# Antibody substitutions against dihydroneopterin aldolase

The target is dihydroneopterin aldolase from candidate division MSBL1.

Target sequence: MPKNPQEDPAKEHFDSNTTDRERAIFEGAITLGAIYHQFVGAPIHDPKVLERAMEKTATAQPFTESAEVKITSDSGKKEPPYEYPELTGKMLEIGILAKYGEAQVELGMQYVPELDYPLMFIKTLNP

Starting antibody Fv, with VH and VL each numbered sequentially: VH: QVQLVQSGAEVKKPGASVKVSCKAFGYTFNSYIIHWVRQAPGQGLEWVGWIYPLLGISNYAQKFQGRVTMTRDTSISTAYMELSRLRSDDTAVYYCARENVDQYSLDIWGQGTMVTVSS VL: DIQMTQSPSSVSASVGDRVTIACRASESIGTNLNWYQQRPGKAPQLLIYAASSLQSGVPSRFSGSGSGTDFTLTINSLQPEDFATYYCQQDKGSTSTFGGGTKLEIK

Predicted complex (target, then binder):
């Protein structure tokens, strides 16, 4: 997939008033939501491998420059025949760096205890 | 003992497909990303892609998009790489390798599978 | 994809020599750079990961350095068993790329 507006064959499908920043936010948000929902519920055999798999899956998406995933499990691994803990939103912190043209956006996800919610949000708009 | 054992050599005609297997021993197969790397005779190493066996998620080098498929069978701890519409320049040794989670490196390699494409 | 340029493509050296091999990335990869040794007819073997960390069992005469785009592998006292081809590999993000290789021949 292309990394800049001049090489983007999908650009014609977006409203002509869409800014590069708005496009970066859109692409980062889609990537974040996709990897969250694709991986939540997965058995945690090794949290570091799962983090790596999520990061690699995220950076395979268009306009995703980098990803950082941290899993904090409050349960250890189980030996067979016991079940492995499953990945939940409470365990996750995610950062996605998205770029489109000169625009850079960081999207984040973390569990917010006071909301009881795995919140996805715009963390940083370019400096 | 940790090792990866690959299927035997293959001879194919142009336009055919080949499926190479990579069986894991001595470690939890689902817990490690598997990469595929090829090497044409007398040439360097070329990365083909990776698969995460637990979920079957994969990504491929752009050169191979549309021609390569990576799969696995977790019940027998085996990864597969299938390459379609073979050309003579696909003649190579194909390696599988395990990614070490802490190092982001390929710490265990299979012995390689020679695939020869000749008309 | 990130291109990896490796130099020289070949080098001849004597036992006891110091040999330096260079690898350059087309964009910054931080320290996501690994070095492999491949002996004739064998699968590659990991030497160095994270640009400078020695893999278990690798002799201390091997060292790696660099960050960003420019990296080196150094062999400080070349031994007969070191003649092989050496590859760098970047593993930043979702894709990976190998350098073209450096063949080390011992006189």
């Amino acid at each position: 997939m292309p990394k800049n507006p001049q090489e983007d064959p999908a650009k014609e499908h977006f409203d002509s008033n869409t800014t590069d920043r708005e496009r970066a936010i859109f692409e980062g948000a889609i990537t974040l939501g996709a990897i969250y929902h694709q991986f939540v519920g997965a058995p945690i055999h090794d949290p570091k491998v799962l983090e790596r798999a999520m990061e690699k899956t995220a950076t395979a998406q268009p306009f995703t420059e980098s990803a950082e995933v941290k899993i904090t499990s409050d349960s250890g691994k189980k030996e067979p025949p016991y079940e492995y803990p499953e990945l939940t939103g409470k365990m996750l912190e995610i950062g996605i760096l998205a770029k489109y043209g000169e625009a850079q956006v960081e999207l984040g996800m973390q569990y917010v205890p006071e909301l009881d919610y795995p919140l996805m949000f715009i963390k940083t708009l370019n400096p | 003992q940790v090792q990866l054992v690959q299927s035997g050599a293959e001879v194919k005609k142009p336009g055919a497909s080949v499926k190479v297997s990579c069986k894991a021993f001595g470690y939890t197969f689902n817990s490690y990303i598997i990469h595929w790397v090829r090497q044409a005779p007398g040439q360097g190493l070329e990365w083909v892609g990776w698969i995460y066996p637990l979920l079957g998620i994969s990504n491929y080098a752009q050169k191979f998009q549309g021609r390569v498929t990576m799969t696995r069978d977790t019940s027998i701890s085996t990864a597969y790489m299938e390459l379609s519409r073979l050309r003579s320049d696909d003649t190579a040794v194909y390696y599988c390798a395990r990614e070490n989670v802490d190092q982001y490196s390929l710490d265990i390699w299979g012995q390689g599978t020679m695939v020869t494409v000749s008309s | 994809d990130i291109q990896m340029t490796q130099s020289p493509s070949s080098v001849s050296a004597s036992v006891g020599d110091r040999v330096t091999i260079a690898c350059r990335a087309s964009e910054s990869i931080g320290t996501n750079l690994n070095w492999y040794q491949q002996r004739p007819g064998k699968a590659p073997q990991l030497l160095i990961y994270a640009a400078s960390s020695l893999q278990s069992g690798v002799p201390s005469r091997f060292s790696g350095s660099g960050s960003g785009t420019d990296f080196t592998l150094t062999i400080n006292s070349l031994q007969p068993e070191d003649f092989a081809t050496y590859y760098c590999q970047q593993d930043k993000g979702s894709t990976s790329t190998f350098g073209g290789g450096t063949k080390l021949e011992i006189k």

All structures and binding changes here are computed predictions, and none has been checked by experiment.

## CDR-H1 and CDR-H2

Problem: With the starting design as the template, what does VH isoleucine 33 to tyrosine do?

Solution: The design ranks far worse. Ile33, in CDR-H1, rests against the helical target residues Arg52, Ala53 and Lys56. With tyrosine, no reliable binding arrangement emerges, perhaps because the rigid ring is too large for this space.

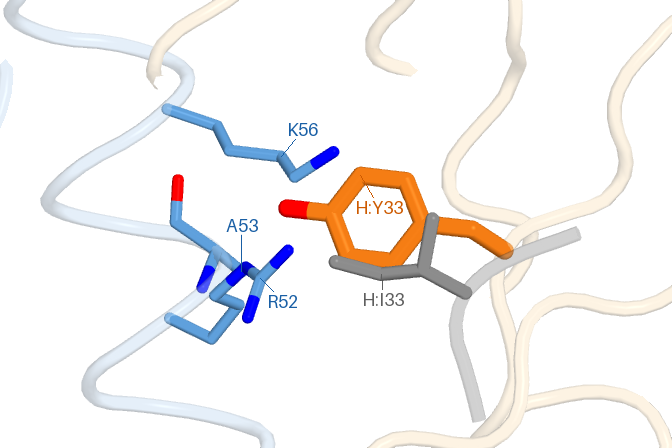
VH isoleucine 33 to tyrosine, with the old side chain gray, the new one orange, and target Arg52, Ala53 and Lys56 blue. The close-ups each come from a single predicted structure, whose polar contacts are dashed; the text counts only contacts that most of the models share.

Problem: How does VH isoleucine 33 to methionine fare?

Solution: It ranks about level with the template, which stays. Methionine keeps only the contact with target Lys56, and VL Ser94 loses its hydrogen bond to that residue's backbone. A flexible hydrophobic chain seems to fit where a ring does not.

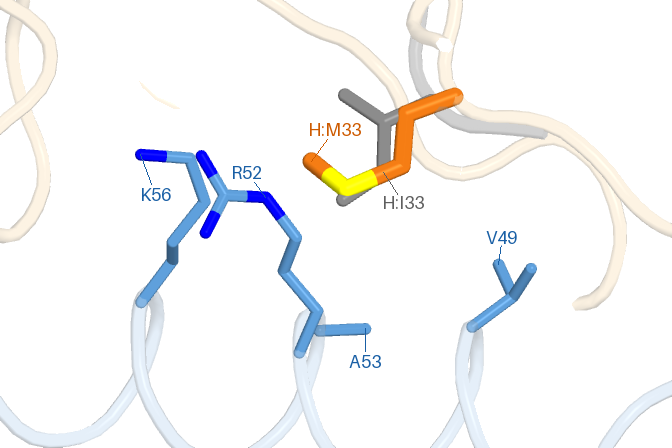
VH isoleucine 33 to methionine, with target Val49, Arg52, Ala53 and Lys56.

Problem: What follows from VH tyrosine 52 to tryptophan, in CDR-H2?

Solution: This is expected to hurt. Tyrosine lies against a hydrophobic patch of target Phe39, Leu50 and Ala53. Tryptophan also reaches target Val49, but the VL Ser94 hydrogen bond to target Lys56 disappears. The larger ring may disturb the fit.

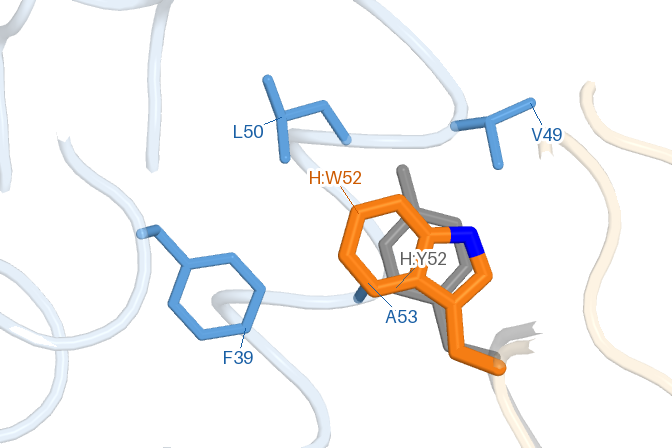
VH tyrosine 52 to tryptophan, with target Phe39, Val49, Leu50 and Ala53.

Problem: Where does VH serine 31 to valine, in CDR-H1, rank?

Solution: It ranks about the same, so serine stays. Both side chains touch His45 in a target loop, and the added hydrophobic surface brings no evident gain.

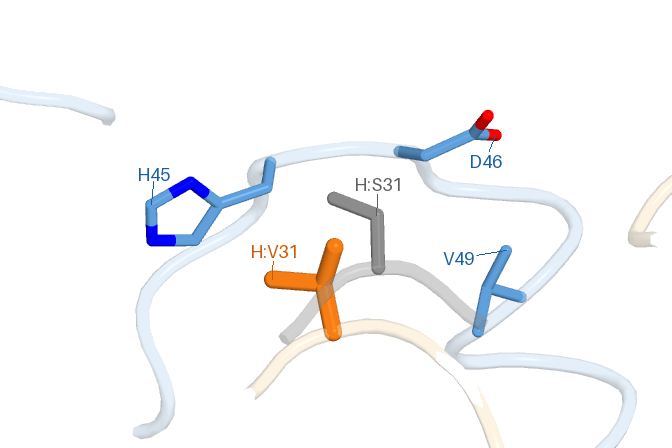
VH serine 31 to valine, with target His45, Asp46 and Val49.

Problem: What is expected of VH isoleucine 57 to glutamine, in CDR-H2?

Solution: The substitution ranks worse. Glutamine forms a hydrogen bond to target Gln38 but gives up isoleucine's contact with target Phe39. Covering that aromatic ring is probably worth more than a polar bond that competes with water.

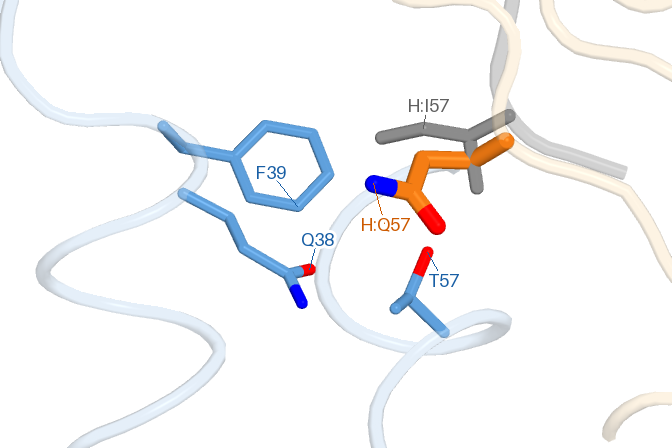
VH isoleucine 57 to glutamine, with target Gln38, Phe39 and Thr57.

Problem: How does VH tyrosine 52 to lysine compare with the template?

Solution: Lysine is expected to hurt. The antibody docks differently, with the new side chain against target Glu55 and Glu68, forming a salt bridge to the former. A charge appears poorly suited to the hydrophobic patch that tyrosine covers.

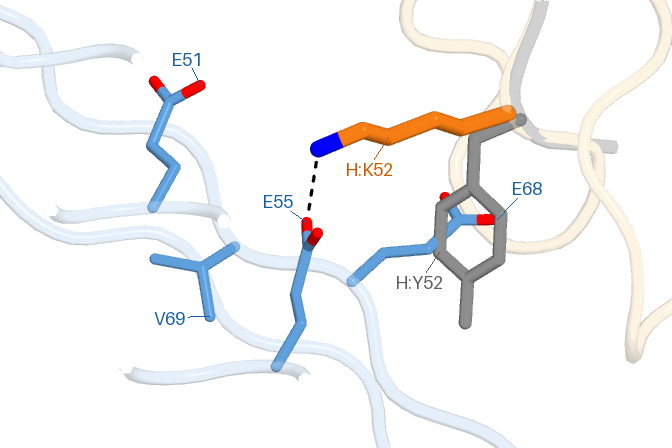
VH tyrosine 52 to lysine, with the old binder overlaid on the new pose near target Glu51, Glu55, Glu68 and Val69.

## CDR-L3, CDR-H1 and CDR-H2

Problem: What does VL lysine 92 to glutamate, in CDR-L3, do?

Solution: The ranking hardly moves, and the template stays. Lysine has no consistent target contact here, and glutamate only grazes target Arg52. VH Val101 also gains contact with that arginine, without apparent benefit.

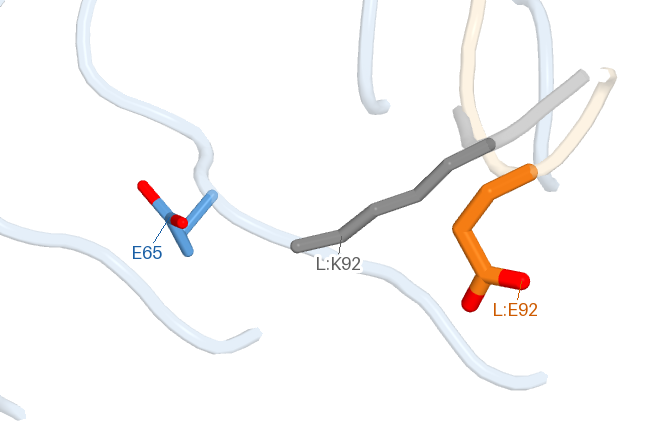
VL lysine 92 to glutamate, with target Glu65.

Problem: How does VH histidine 35 to tryptophan, in CDR-H1, fare?

Solution: It is expected to be neutral and is not kept. Tryptophan turns a glancing contact with target Lys56 into a fuller one. However, VH Ile33 loses that lysine, and VH Tyr52 loses target Phe39 and Leu50. These losses may offset the gains, which include VH Leu54 touching target His45 and a VL Ser94 hydrogen bond to the backbone of target Thr59.

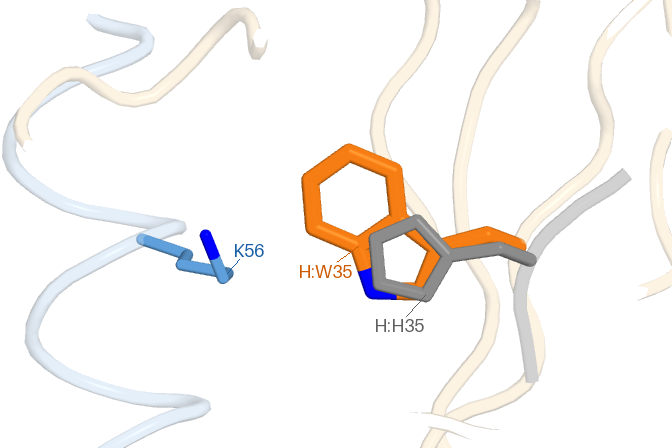
VH histidine 35 to tryptophan, with target Lys56.

Problem: Where does VH tyrosine 52 to arginine rank?

Solution: It ranks far worse, and the complex cannot be modelled with confidence. As with lysine, the likely difficulty is a charge replacing the ring against target Phe39, Leu50 and Ala53.

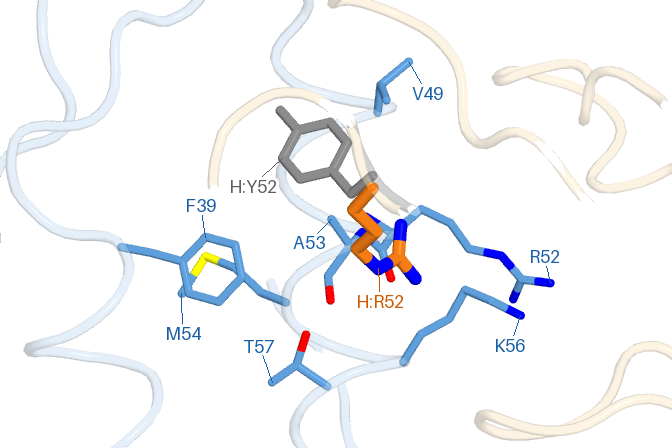
VH tyrosine 52 to arginine, overlaid on the template's pose near target Phe39, Val49, Arg52 and Ala53.

## CDR-H3 and CDR-L1

Problem: What follows from VH valine 101 to phenylalanine, in CDR-H3?

Solution: The design ranks worse. Phenylalanine keeps valine's contacts with target Lys48 and Val49 and adds target Asp46, but neighbouring VH Asp102 loses its salt bridge to that lysine. The extra bulk may cost a more valuable charge pair.

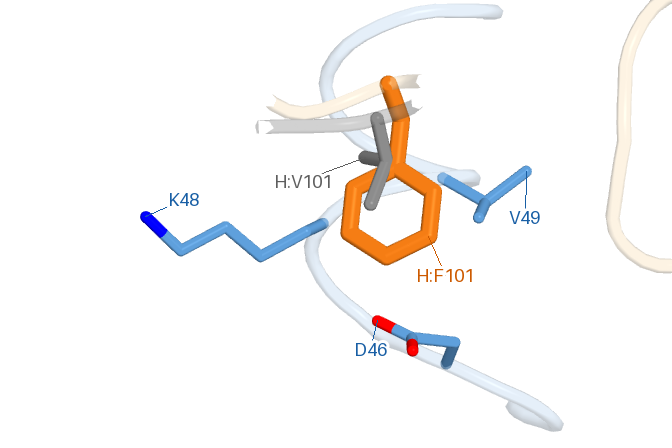
VH valine 101 to phenylalanine, with target Asp46, Lys48 and Val49.

Problem: What is expected of VL glutamate 27 to lysine, in CDR-L1?

Solution: Little change is expected, so glutamate stays. The substitution removes a negative charge near target Glu65, but lysine scarcely reaches that residue, and VL Ser94 loses its hydrogen bond to target Lys56. Any relief of repulsion seems small or offset.

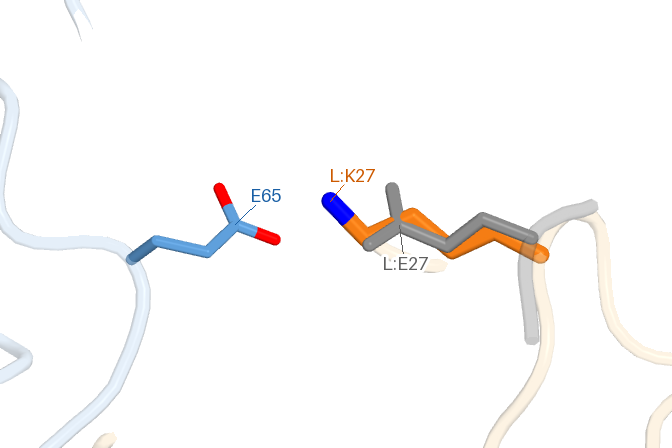
VL glutamate 27 to lysine, with target Glu65.

## Across the VH loops

Problem: How does VH serine 31 to aspartate compare with the template?

Solution: It ranks better and becomes the template. Aspartate keeps serine's contact with target His45 and adds a hydrogen bond to it, although VL Asp91 loses a backbone hydrogen bond to target Arg52. Since valine makes no difference here, the polar pairing with histidine is a plausible reason.

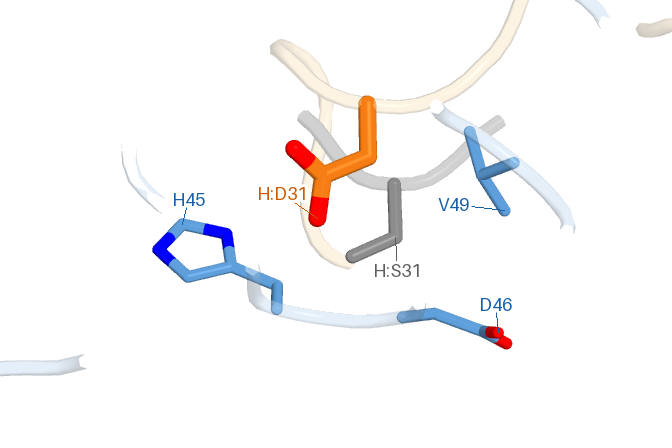
VH serine 31 to aspartate, with target His45, Asp46 and Val49.

Problem: What does VH tyrosine 104 to arginine, in CDR-H3, do?

Solution: It is expected to help and joins VH Asp31 in the template. Like tyrosine, arginine lies against target Arg52, despite their shared positive charge. Elsewhere, VH Leu54 gains contact with target His45 and VL Glu27 forms a salt bridge with target Lys3, while VL Gly93 loses a backbone hydrogen bond to target Lys56. These mixed changes do not clearly explain the gain.

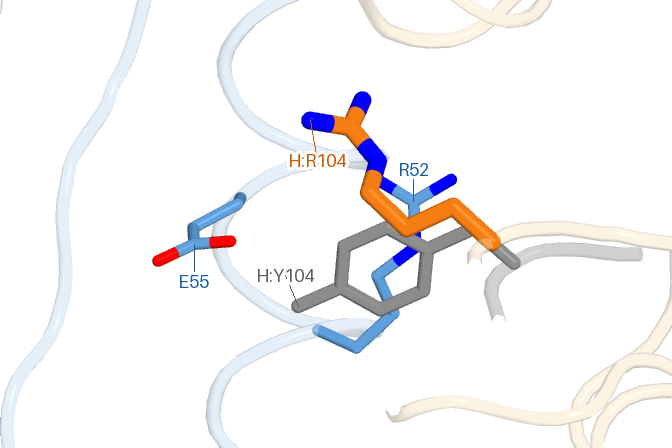
VH tyrosine 104 to arginine, with target Arg52 and Glu55.

Problem: Where does VH arginine 104 to lysine rank?

Solution: The two rank about equally, and arginine stays. Lysine also sits against target Arg52, so either long, positive side chain seems to serve. The salt bridge between VL Glu27 and target Lys3 disappears, suggesting that it contributes little.

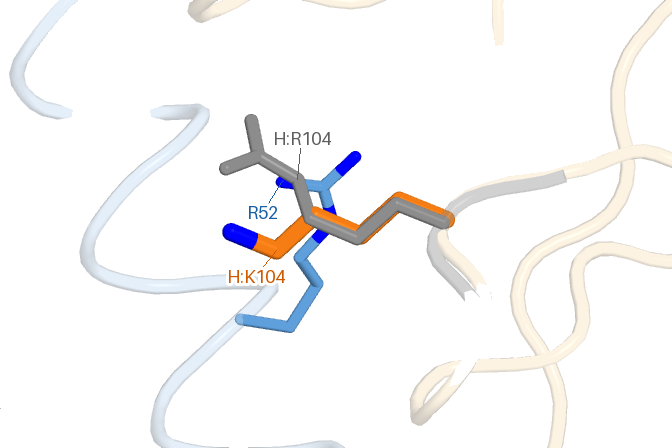
VH arginine 104 to lysine, with target Arg52.

Problem: How does VH leucine 54 to proline, in CDR-H2, fare?

Solution: Proline ranks better and is carried forward. Leucine touches target Pro43 and His45, whereas proline touches only the histidine. VH Asn30 gains contact with that histidine too, and VH Asp31 comes near the like charge of target Asp46. Proline restricts the backbone and may hold the loop in a useful shape, though the contacts alone do not establish this.

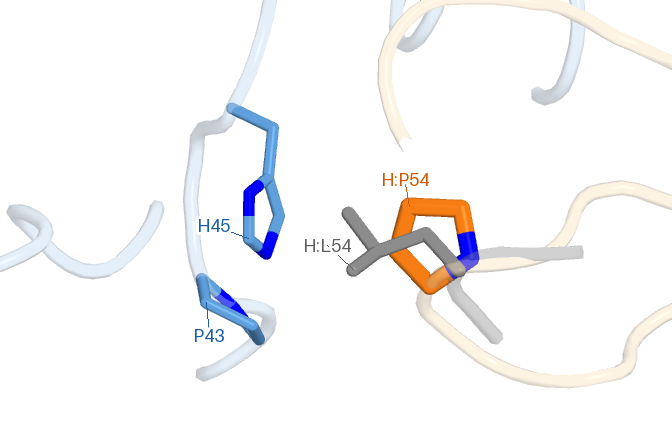
VH leucine 54 to proline, with target Pro43 and His45.

## The whole interface

The best design combines VH serine 31 to aspartate, tyrosine 104 to arginine and leucine 54 to proline. It ranks far better than the start, and its interface is modelled with confidence.

Final sequence: VH: QVQLVQSGAEVKKPGASVKVSCKAFGYTFNDYIIHWVRQAPGQGLEWVGWIYPPLGISNYAQKFQGRVTMTRDTSISTAYMELSRLRSDDTAVYYCARENVDQRSLDIWGQGTMVTVSS VL: DIQMTQSPSSVSASVGDRVTIACRASESIGTNLNWYQQRPGKAPQLLIYAASSLQSGVPSRFSGSGSGTDFTLTINSLQPEDFATYYCQQDKGSTSTFGGGTKLEIK

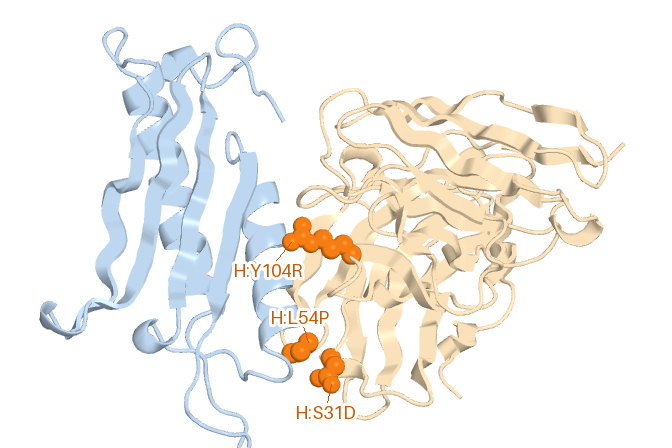
The final complex, with the target pale blue, the antibody pale orange and the side chains that differ from the start as orange spheres.

The predictions favor acidic partners for the target's basic helical face. VH Glu99 and VL Asp91 pair with target Arg52 and Lys56, and VH Asp102 with target Lys48. VH Trp50 and VL Ser94 also meet target Lys56. Beside these, the predictions favor hydrophobic cover: VH Tyr52 over target Val49, Leu50 and Ala53, and VH Leu55 and Ile57 over target Phe39.

They also favor aspartate at VH 31, although its hydrogen bond to target His45 does not persist in the final model, and proline at VH 54. At VH 104 they prefer a long, positive side chain, possibly because of target Glu55, with which arginine forms a salt bridge in the final model.

Moderately sized hydrophobic side chains are favored at VH 33 (isoleucine or methionine) and VH 101 (valine). The predictions argue against aromatic bulk at those two positions, tryptophan or a positive charge at VH 52, and trading the hydrophobic contact at VH 57 for a hydrogen bond.